# Side-chain replacements in a minibinder against a RiboL-PSP-HEPN domain

A largely helical site that mixes hydrophobic and charged side chains poses a chemical problem: a binder must cover the nonpolar surface while compensating any polar groups it shields from water. Here the site belongs to a RiboL-PSP-HEPN domain-containing protein from Micromonosporaceae, and a 67-residue minibinder faces it with its strands.

Target sequence: MNGRTPVPSTAGMTALGEAALGQLVIRTADYYTLLRLEGSAPNGRSGRHLRGFAAVRHGNALTDIVAVLESFTVNRLLNLRPGIAYNKVMKWTDRIKMWKKYGGVDLAAYPRFQAVLGFVEVRNALEHGLGRLTERQLDQHRDEVIRQLAAAGVRLDGDRVLIMPEDVERCRDVGGEFVKFLDLNAPRT

Starting binder sequence: MGKVLFSHEGFRVYSFITKNGNTVALIIDEDGDDVEVAVALLTMEEIETREFDTEEEAREHVEELLK

Structure prediction before any mutation:
């Protein structure tokens, strides 16, 4: 019942929701520490490596944020409905369906949900395509993936995702907003 | 010892928090047999970095900064 309509602001966050937001804060603070170190890089080889691994650091931060979101969407639902088999919530397409059917929340009602899915596709490119969109993304889902990347504001150079610090910040902001949307609109158990 | 901020191949960065709330970063860069180690103290205004010959010496410096 409550899952299809946003809960009014009178409902507070659950412990799972607060923990997810806390992880987003921690991951962002860690990322900014690395950016500061890069800007004042130590001498010699370590300074050159710190600057040289910038793309890896941006990708790692974005991947970590996506993992926090995924963990929250799974754990919050299973906490609410313990009888759901874990394999029914592993993929985003299944997770969206299970949230709607058993969690009472239409994830697509979050206005920037396409941006969330765009960041997931960036993570997929990083983990499965070495930073390039995979054949599955380009051959089977191209139009949808391109729309989602555009919604996330992530640029492409050919099929390579270009991850900037601003994308990490946006991922954090959208992710935090999404966690709040989901946690406040879902039943409390 | 210390929180892992970044790890890629032989390059690692660990962080620690001082009593004053500043961050100390331990930076270890292993490239084959060559090892470079540094400790950075990050305050609100500036970053001071010192290089060391060994990880052991760098970690001793970290302990001094955490006092």
């Amino acid at each position: 019942m409550n899952g299809r309509t946003p809960v009014p602001s009178t409902a507070g966050m659950t412990a799972l929701g607060e923990a997810a937001l806390g992880q987003l804060v921690i991951r962002t603070a860690d990322y900014y520490t690395l950016l500061r170190l890069e800007g004042s890089a130590p001498n010699g080889r370590s300074g050159r490596h710190l600057r040289g691994f910038a793309a890896v650091r941006h990708g790692n931060a974005l991947t970590d944020i996506v993992a926090v979101l995924e963990s929250f969407t799974v754990n919050r639902l299973l906490n609410l409905r313990p009888g759901i088999a874990y394999n029914k919530v592993m993929k985003w397409t299944d997770r969206i369906k299970m949230w709607k059917k058993y969690g009472g929340v239409d994830l697509a009602a979050y206005p920037r949900f396409q941006a969330v899915l765009g960041f997931v596709e960036v993570r997929n490119a990083l983990e499965h395509g070495l930073g390039r969109l995979t054949e599955r993304q380009l051959d089977q889902h191209r139009d949808e993936v391109i729309r989602q990347l555009a919604a996330a504001g992530v640029r492409l150079d050919g099929d390579r995702v270009l991850i900037m610090p601003e994308d990490v910040e946006r991922c954090r902001d959208v992710g935090g907003e999404f966690v709040k949307f989901l946690d406040l609109n879902a039943p409390r158990t | 010892m210390g929180k892992v901020l970044f790890s890629h191949e032989g390059f690692r960065v660990y962080s620690f928090i001082t009593k004053n709330g500043n961050t100390v970063a331990l930076i270890i860069d292993e490239d084959g047999d060559d090892v470079e180690v540094a400790v950075a103290l990050l305050t609100m205004e500036e970053i001071e970095t010192r290089e060391f010959d060994t990880e052991e010496e760098a970690r001793e410096h970290v302990e001094e900064l955490l006092k």

All structures are computer models, and effects on binding are predicted from them rather than measured. Every replacement is in the binder, and each variant is made from, and compared with, the best design so far.

## The aromatic patch and the fourth and fifth strands

In a word, the predicted effect of p.Phe6Ala with p.His8Asn is neutral. Binder Phe6 rests against target Leu34, Phe53, Val56 and Arg57, and binder His8 against target Phe53 and Val56. The smaller side chains give up nearly all of this, so the contacts do not explain the tie. The starting design stays.

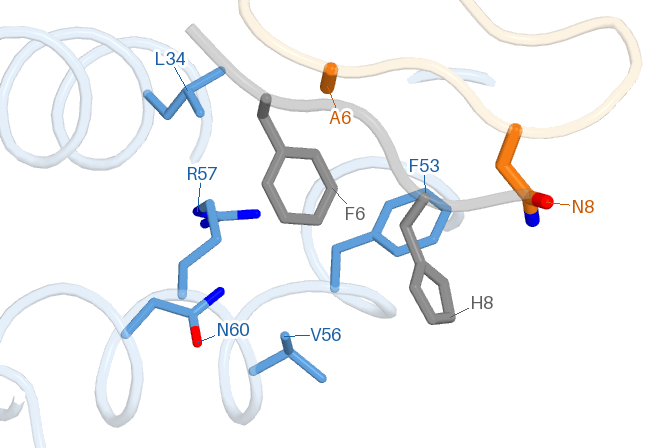
Replacements p.Phe6Ala and p.His8Asn near target Leu34, Phe53, Val56 and Arg57, with old side chains gray, new ones orange and target residues blue. Only one of the repeated predictions is pictured each time, with dashes for its possible hydrogen bonds; the text goes by what most predictions agree on, which may be fewer bonds.

Status of p.Glu46Ala with p.Ile47Lys: predicted affinity is diminished. Binder position 46 only grazes target Arg36 either way. Binder Ile47 lies against target Arg36 and Ser40, whereas lysine keeps only the serine, perhaps because its positive charge disfavors the arginine. Neither replacement is kept.

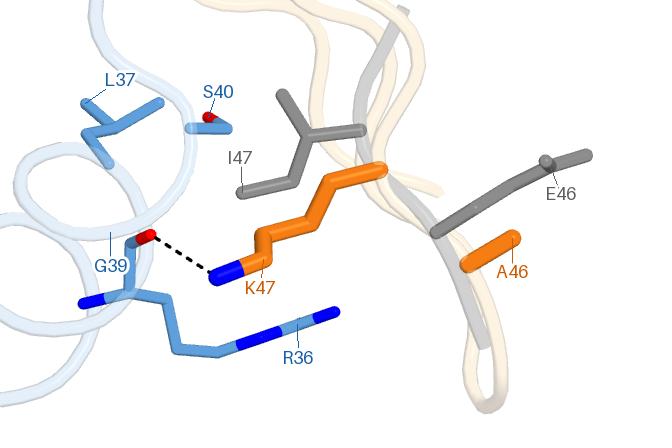
Replacements p.Ile47Lys and p.Glu46Ala near target Arg36, Leu37 and Ser40.

The p.Val35Ile and p.Ala40Phe variant is predicted to bind the target about as well as the starting design, which stays. Binder position 35 remains peripheral, while the new ring reaches target Leu37 and Pro42. Elsewhere, added hydrogen bonds to target Ser46 and lost packing on target Val56 may offset each other.

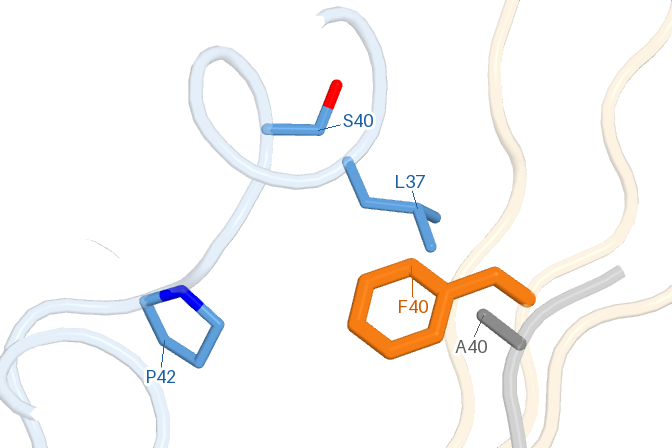
Replacement p.Ala40Phe near target Leu37, Ser40 and Pro42.

The set p.Phe11Met and p.Ala40Phe outperforms the starting design in prediction and is carried forward. Binder Met11 touches the same target residues as the ring it replaces: Ser46, His49, Leu50 and Phe53. Binder Phe40 covers target Leu37, Ala41 and Pro42, where alanine only brushed the leucine. Since the previous variant also has Phe40, a better fit of the flexible methionine may matter, although neither replacement is tested alone.

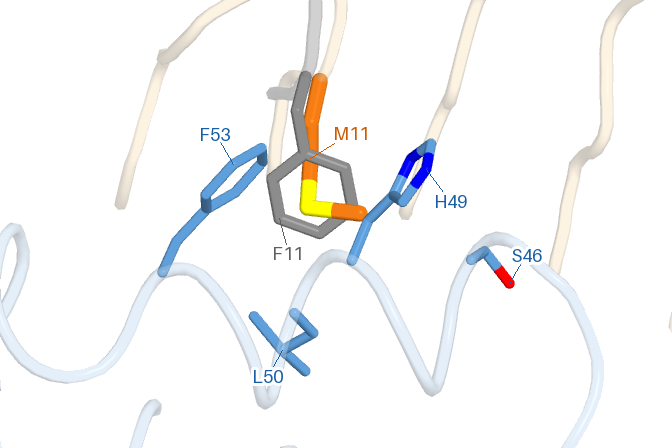
Replacement p.Phe11Met near target Ser46, His49, Leu50 and Phe53.

## Around target Arg45 and Pro42

For the p.Asp29Gln, p.Asp31Val and p.Glu36Gln variant, predicted binding strength shrinks sharply. Binder Asp29 and Glu36 both form salt bridges with target Arg45, and the glutamate also hydrogen-bonds to the backbone of target Arg45 and Ser46. The neutral amides lose these links, and binder Val31 hardly reaches the arginine that aspartate touched. Lost charge pairing is a likely cause, and the variant is dropped.

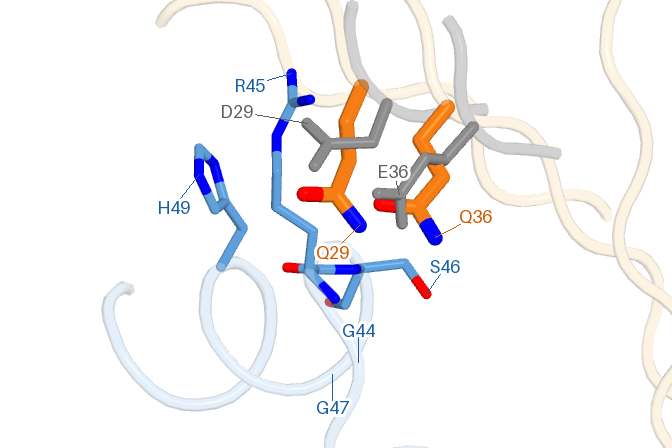
Replacements p.Asp29Gln and p.Glu36Gln near target Arg45, Ser46 and His49.

Summed up in a word, the prediction for p.Glu9Met with p.Asp29Phe is worse. Binder Met9 gains packing on target Phe53, but binder Phe29 merely leans on target His49, without the aspartate's salt bridge or hydrogen bonds. The added nonpolar contact apparently cannot repay that loss, and neither replacement is kept.

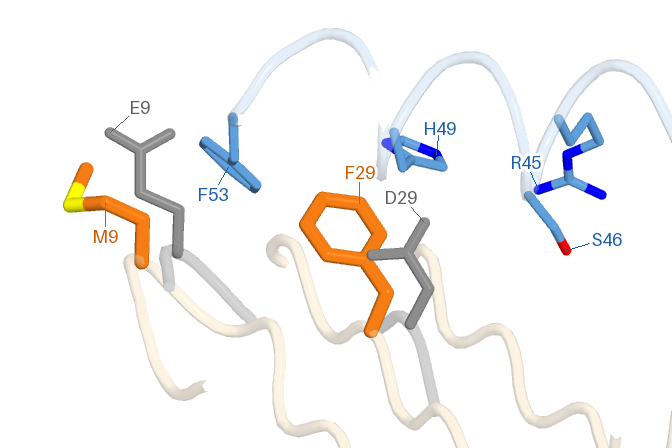
Replacements p.Asp29Phe and p.Glu9Met near target Arg45, His49 and Phe53.

Status of p.Ile27Leu, p.Thr49Val and p.His61Tyr: predicted affinity is improved, and all three join the best design so far. Binder Val49 keeps threonine's contact with target Pro42 and adds target Ser40, so a methyl group may suit this spot better than a hydroxyl. Binder position 27 still only skims target Ser46 and Leu50, and position 61 has no stable target contact. Binder Glu36 also gains packing on target Ser46. No single replacement can be credited.

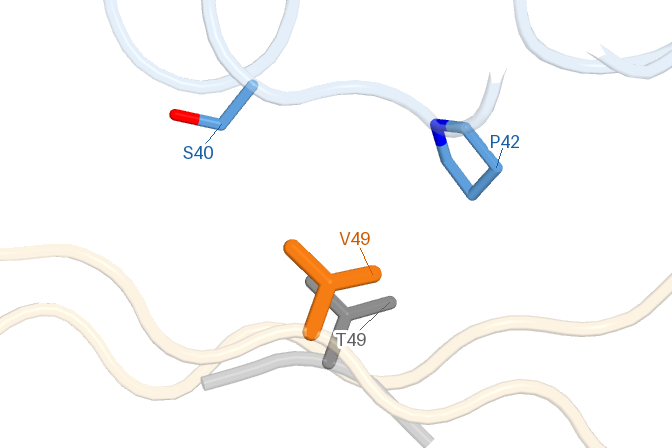
Replacement p.Thr49Val near target Ser40 and Pro42.

## Target His49, Phe53 and the surrounding surface

The p.Met11Val, p.Phe40Leu and p.Thr43Asp variant is expected to bind the target far worse and is discarded. Binder Val11 no longer reaches target Leu50 or Phe53, binder Leu40 loses target Ala41, and binder position 43 loses its backbone hydrogen bond to target Arg36. Binder Phe6 also changes partners, suggesting that the smaller side chains unsettle the wider packing.

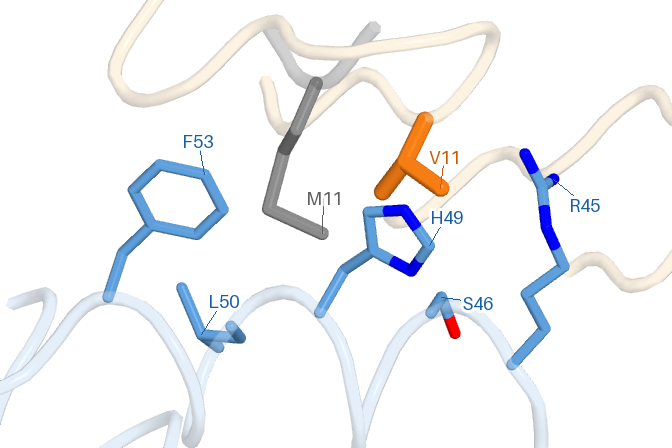
Replacement p.Met11Val near target Ser46, His49, Leu50 and Phe53.

The set p.Glu9Trp, p.Asp29Ala and p.Val35Glu underperforms the best design so far by a large predicted margin. Binder Ala29 touches target His49 but loses the polar links to that residue and to target Arg45, a plausible cause. Binder Trp9 makes less contact with target Phe53 than glutamate does, and binder Glu35 finds no lasting partner.

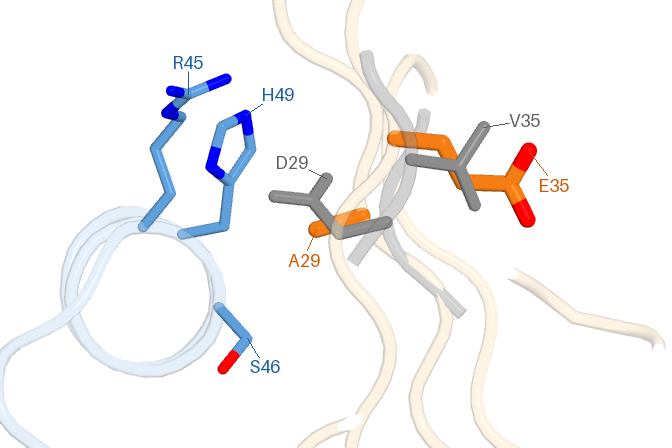
Replacements p.Asp29Ala and p.Val35Glu near target Arg45, Ser46 and His49.

For the p.Glu30Gln and p.Glu45Asp variant, modelled binding strength persists, and the best design so far is unchanged. Binder position 30 loses a glancing contact with target Arg45, while binder position 45 gains one with target Arg36. Both seem too peripheral for such conservative replacements to matter.

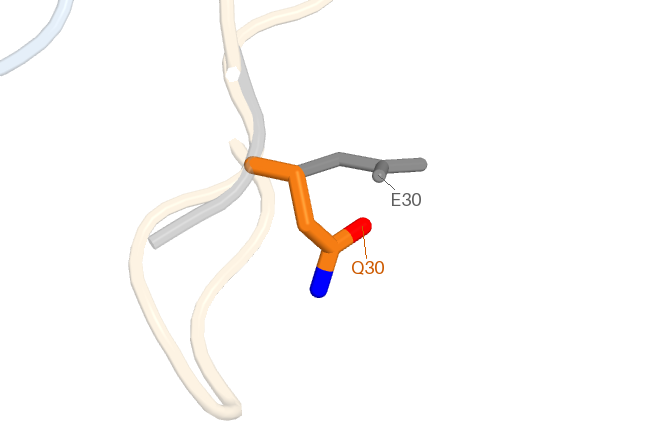
Replacement p.Glu30Gln, with no target residue near enough to be drawn.

One word covers the prediction for p.Val13Met, p.Asp29Trp and p.Glu36Ser: worse. Binder Met13 adds contact with target Leu50, and binder Trp29 reaches target Phe53 while hydrogen-bonding to target His49. However, binder positions 29 and 36 both surrender their salt bridges to target Arg45, which probably outweighs the new packing. The variant is dropped.

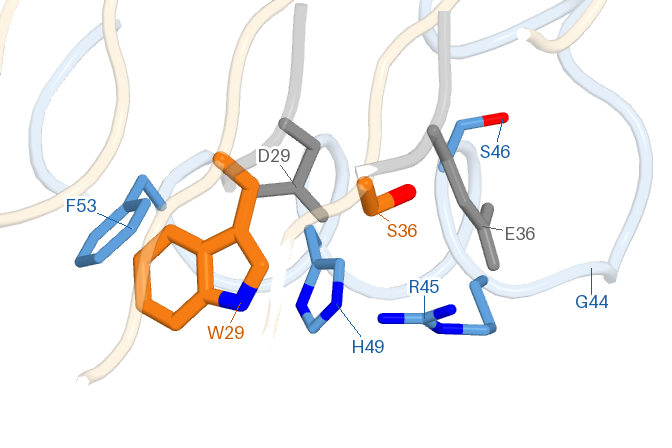
Replacements p.Glu36Ser and p.Asp29Trp near target Arg45, Ser46, His49 and Phe53.

Status of p.Phe6Leu with p.Asp29Leu: computed affinity is greatly diminished, and neither is kept. Binder Leu6 loses most of the ring's packing. Binder Leu29 still lies against target Arg45, Ser46 and His49 but makes no polar bonds, and a new salt bridge from binder Asp31 to that arginine does not rescue the variant. The earlier tolerance of alanine at binder position 6 points toward the lost aspartate, though that result comes from a different background.

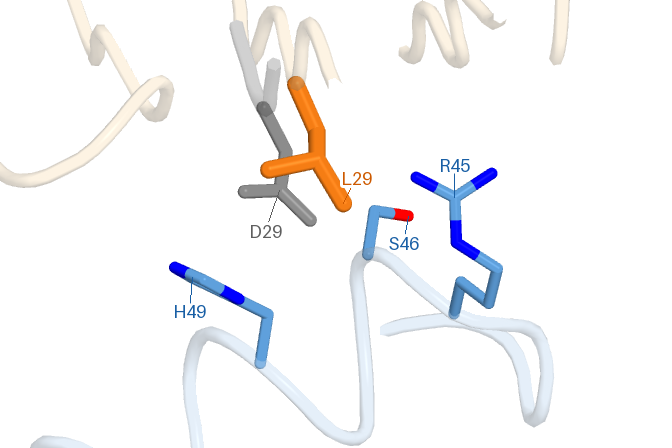
Replacement p.Asp29Leu near target Arg45, Ser46 and His49.

The p.Phe6Val, p.Met11Ala and p.Leu42Ile variant is predicted to bind the target far worse and is set aside. The original side chains together cover target Leu34, Leu37, Leu50 and Phe53, and shrinking two of them may remove too much nonpolar contact. The binder cannot be placed reliably, so its new contacts are unknown.

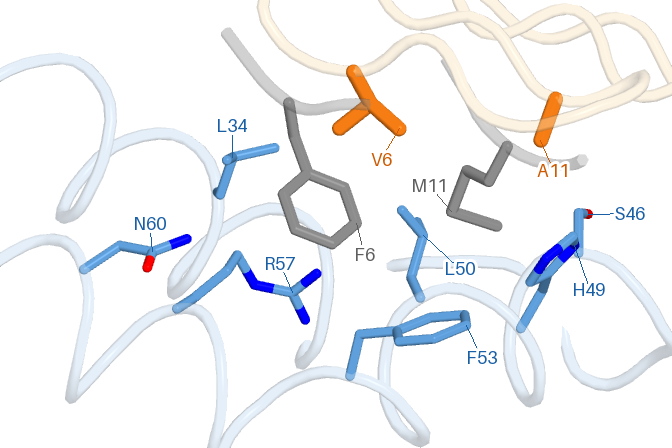
Replacements p.Phe6Val and p.Met11Ala near target Leu34, Leu50 and Phe53.

## Polar contacts at target Asp30, Arg36 and Arg45

The set p.Glu36Trp and p.Thr43Tyr falls far below the best design so far in prediction. Binder Trp36 settles against target Leu37, Ala41, Pro42 and Ser46 but abandons target Arg45. Binder position 43 loses its backbone hydrogen bond to target Arg36, as does binder Asp29 to target Arg45. Aromatic bulk seems a poor exchange for these polar links.

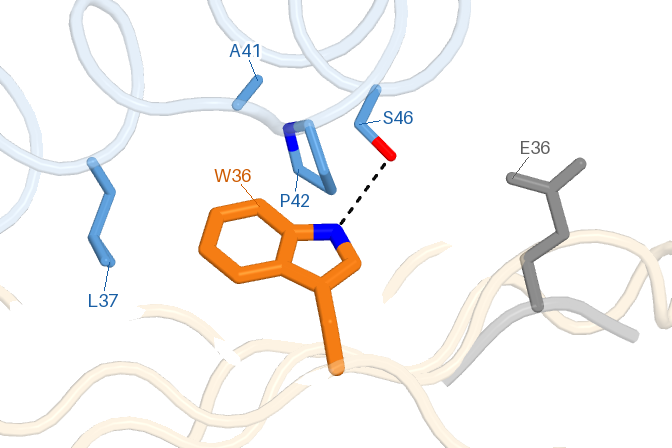
Replacement p.Glu36Trp near target Leu37, Ala41, Pro42 and Ser46, with the old binder laid onto the new pose.

For the p.Lys3Asp, p.Asp29Gly and p.Ile47Met variant, expected binding strength shrinks steeply, and nothing is carried forward. Binder Met47 preserves the contacts with target Arg36 and Ser40. The likelier causes are the charge reversal at binder position 3, which removes a salt bridge to target Asp30, and binder Gly29, which retains only a faint contact with target Ser46.

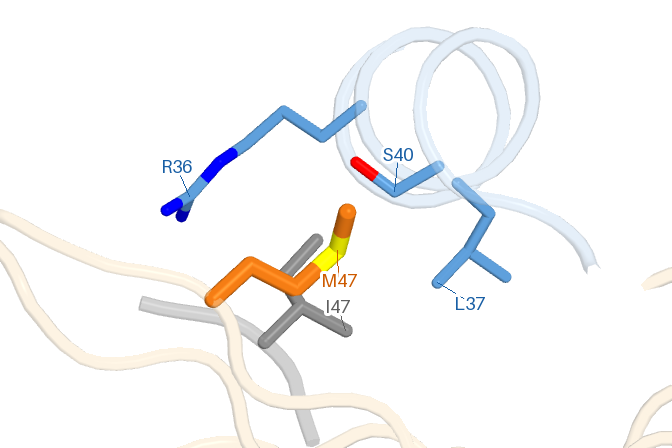
Replacement p.Ile47Met near target Arg36, Leu37 and Ser40.

In a word, p.Asp31Glu with p.Glu36Tyr is predicted to be worse. The longer binder Glu31 gains a salt bridge to target Arg45, but binder Tyr36 loses its predecessor's salt bridge and hydrogen bonds, keeping only packing on target Ser46. This suggests that the placement of a carboxylate matters as well as its charge. The pair is dropped.

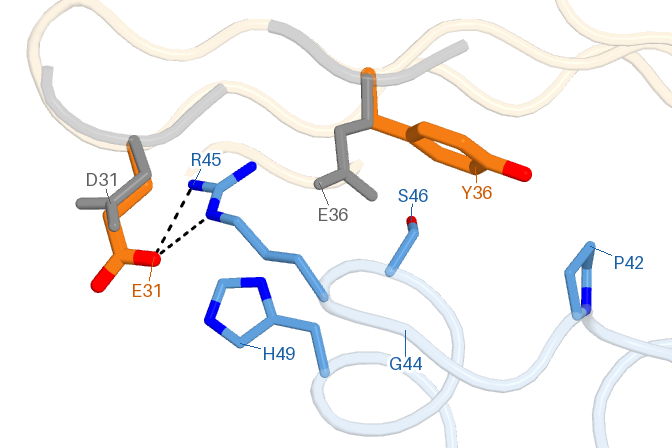
Replacements p.Glu36Tyr and p.Asp31Glu near target Arg45, Ser46 and His49.

Status of p.Lys3Arg, p.Ala25Val and p.Glu46Leu: predicted affinity is greatly diminished, and none is kept. Arginine preserves the charge that pairs with target Asp30, and binder Glu46 is peripheral. Valine might crowd the spot where binder Ala25 meets target Leu37, but no dependable model of the complex emerges to support this.

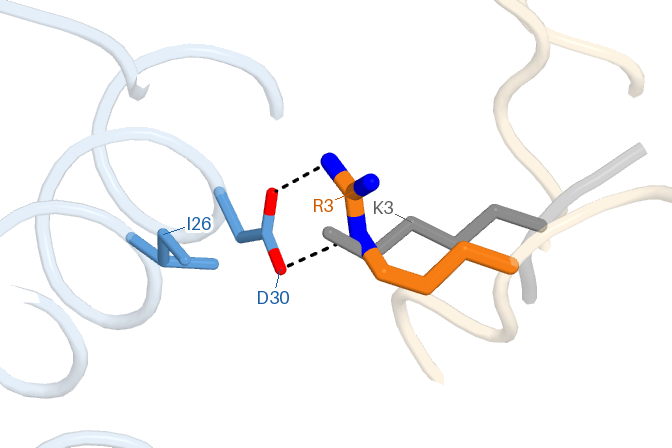
Replacement p.Lys3Arg near target Ile26 and Asp30.

The p.Met11Leu, p.Asp34Ser and p.Met44Glu variant is modelled to bind the target far worse. The binder shifts, and its Leu11 meets target Arg48 and His49, leaving target Ser46, Leu50 and Phe53. Binder Ser34 hydrogen-bonds to target Arg45 without the former salt bridge, and binder Glu44 loses a marginal contact with target Arg36. Altered packing and the lost bridge may both contribute.

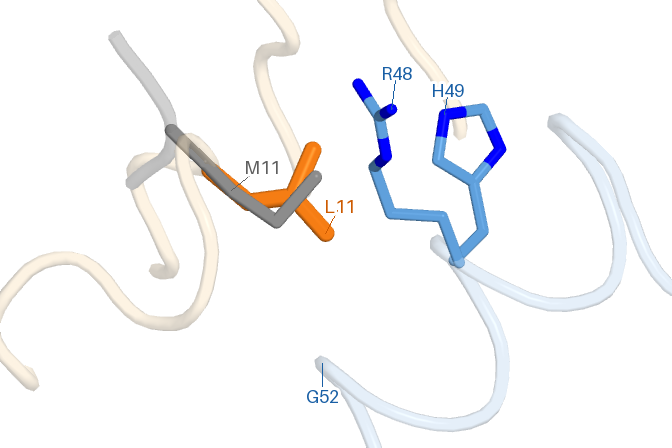
Replacement p.Met11Leu near target Arg48, His49 and Gly52, with the old binder laid onto the new pose.

## The whole interface

The best design overall carries p.Phe11Met, p.Ile27Leu, p.Ala40Phe, p.Thr49Val and p.His61Tyr. It is predicted to bind far better than the starting design, and its interface is modelled with confidence.

Final binder sequence: MGKVLFSHEGMRVYSFITKNGNTVALLIDEDGDDVEVAVFLLTMEEIEVREFDTEEEAREYVEELLK

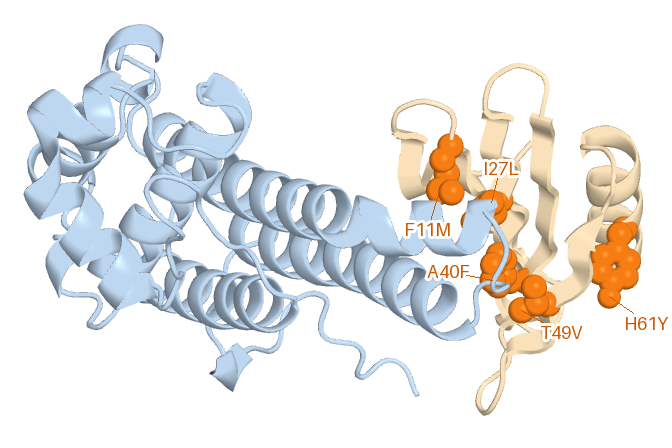
The final complex, with the target pale blue, the binder pale orange and side chains that differ from the start as orange spheres.

The predictions favor an acidic cluster of binder Asp29, Asp34 and Glu36 around target Arg45, with hydrogen bonds extending to target Ser46 and His49. Every variant that replaces one of these acids fares worse, although always alongside other replacements. The favored nonpolar contacts are a flexible binder Met11 against target Leu50 and Phe53, an aromatic binder Phe40 over target Leu37, and a compact binder Val49 beside target Pro42.

More tentatively, the predictions favor keeping binder Lys3 opposite target Asp30, a small binder Ala25, and binder Thr43 and a hydrophobic Ile47 beside target Arg36. Binder Phe6 and His8 make broad contacts but appear dispensable in the starting design. The changes they disfavor are trading the clustered acids for neutral or bulky groups, placing short or branched aliphatic side chains at binder position 11, and setting like charges opposite each other.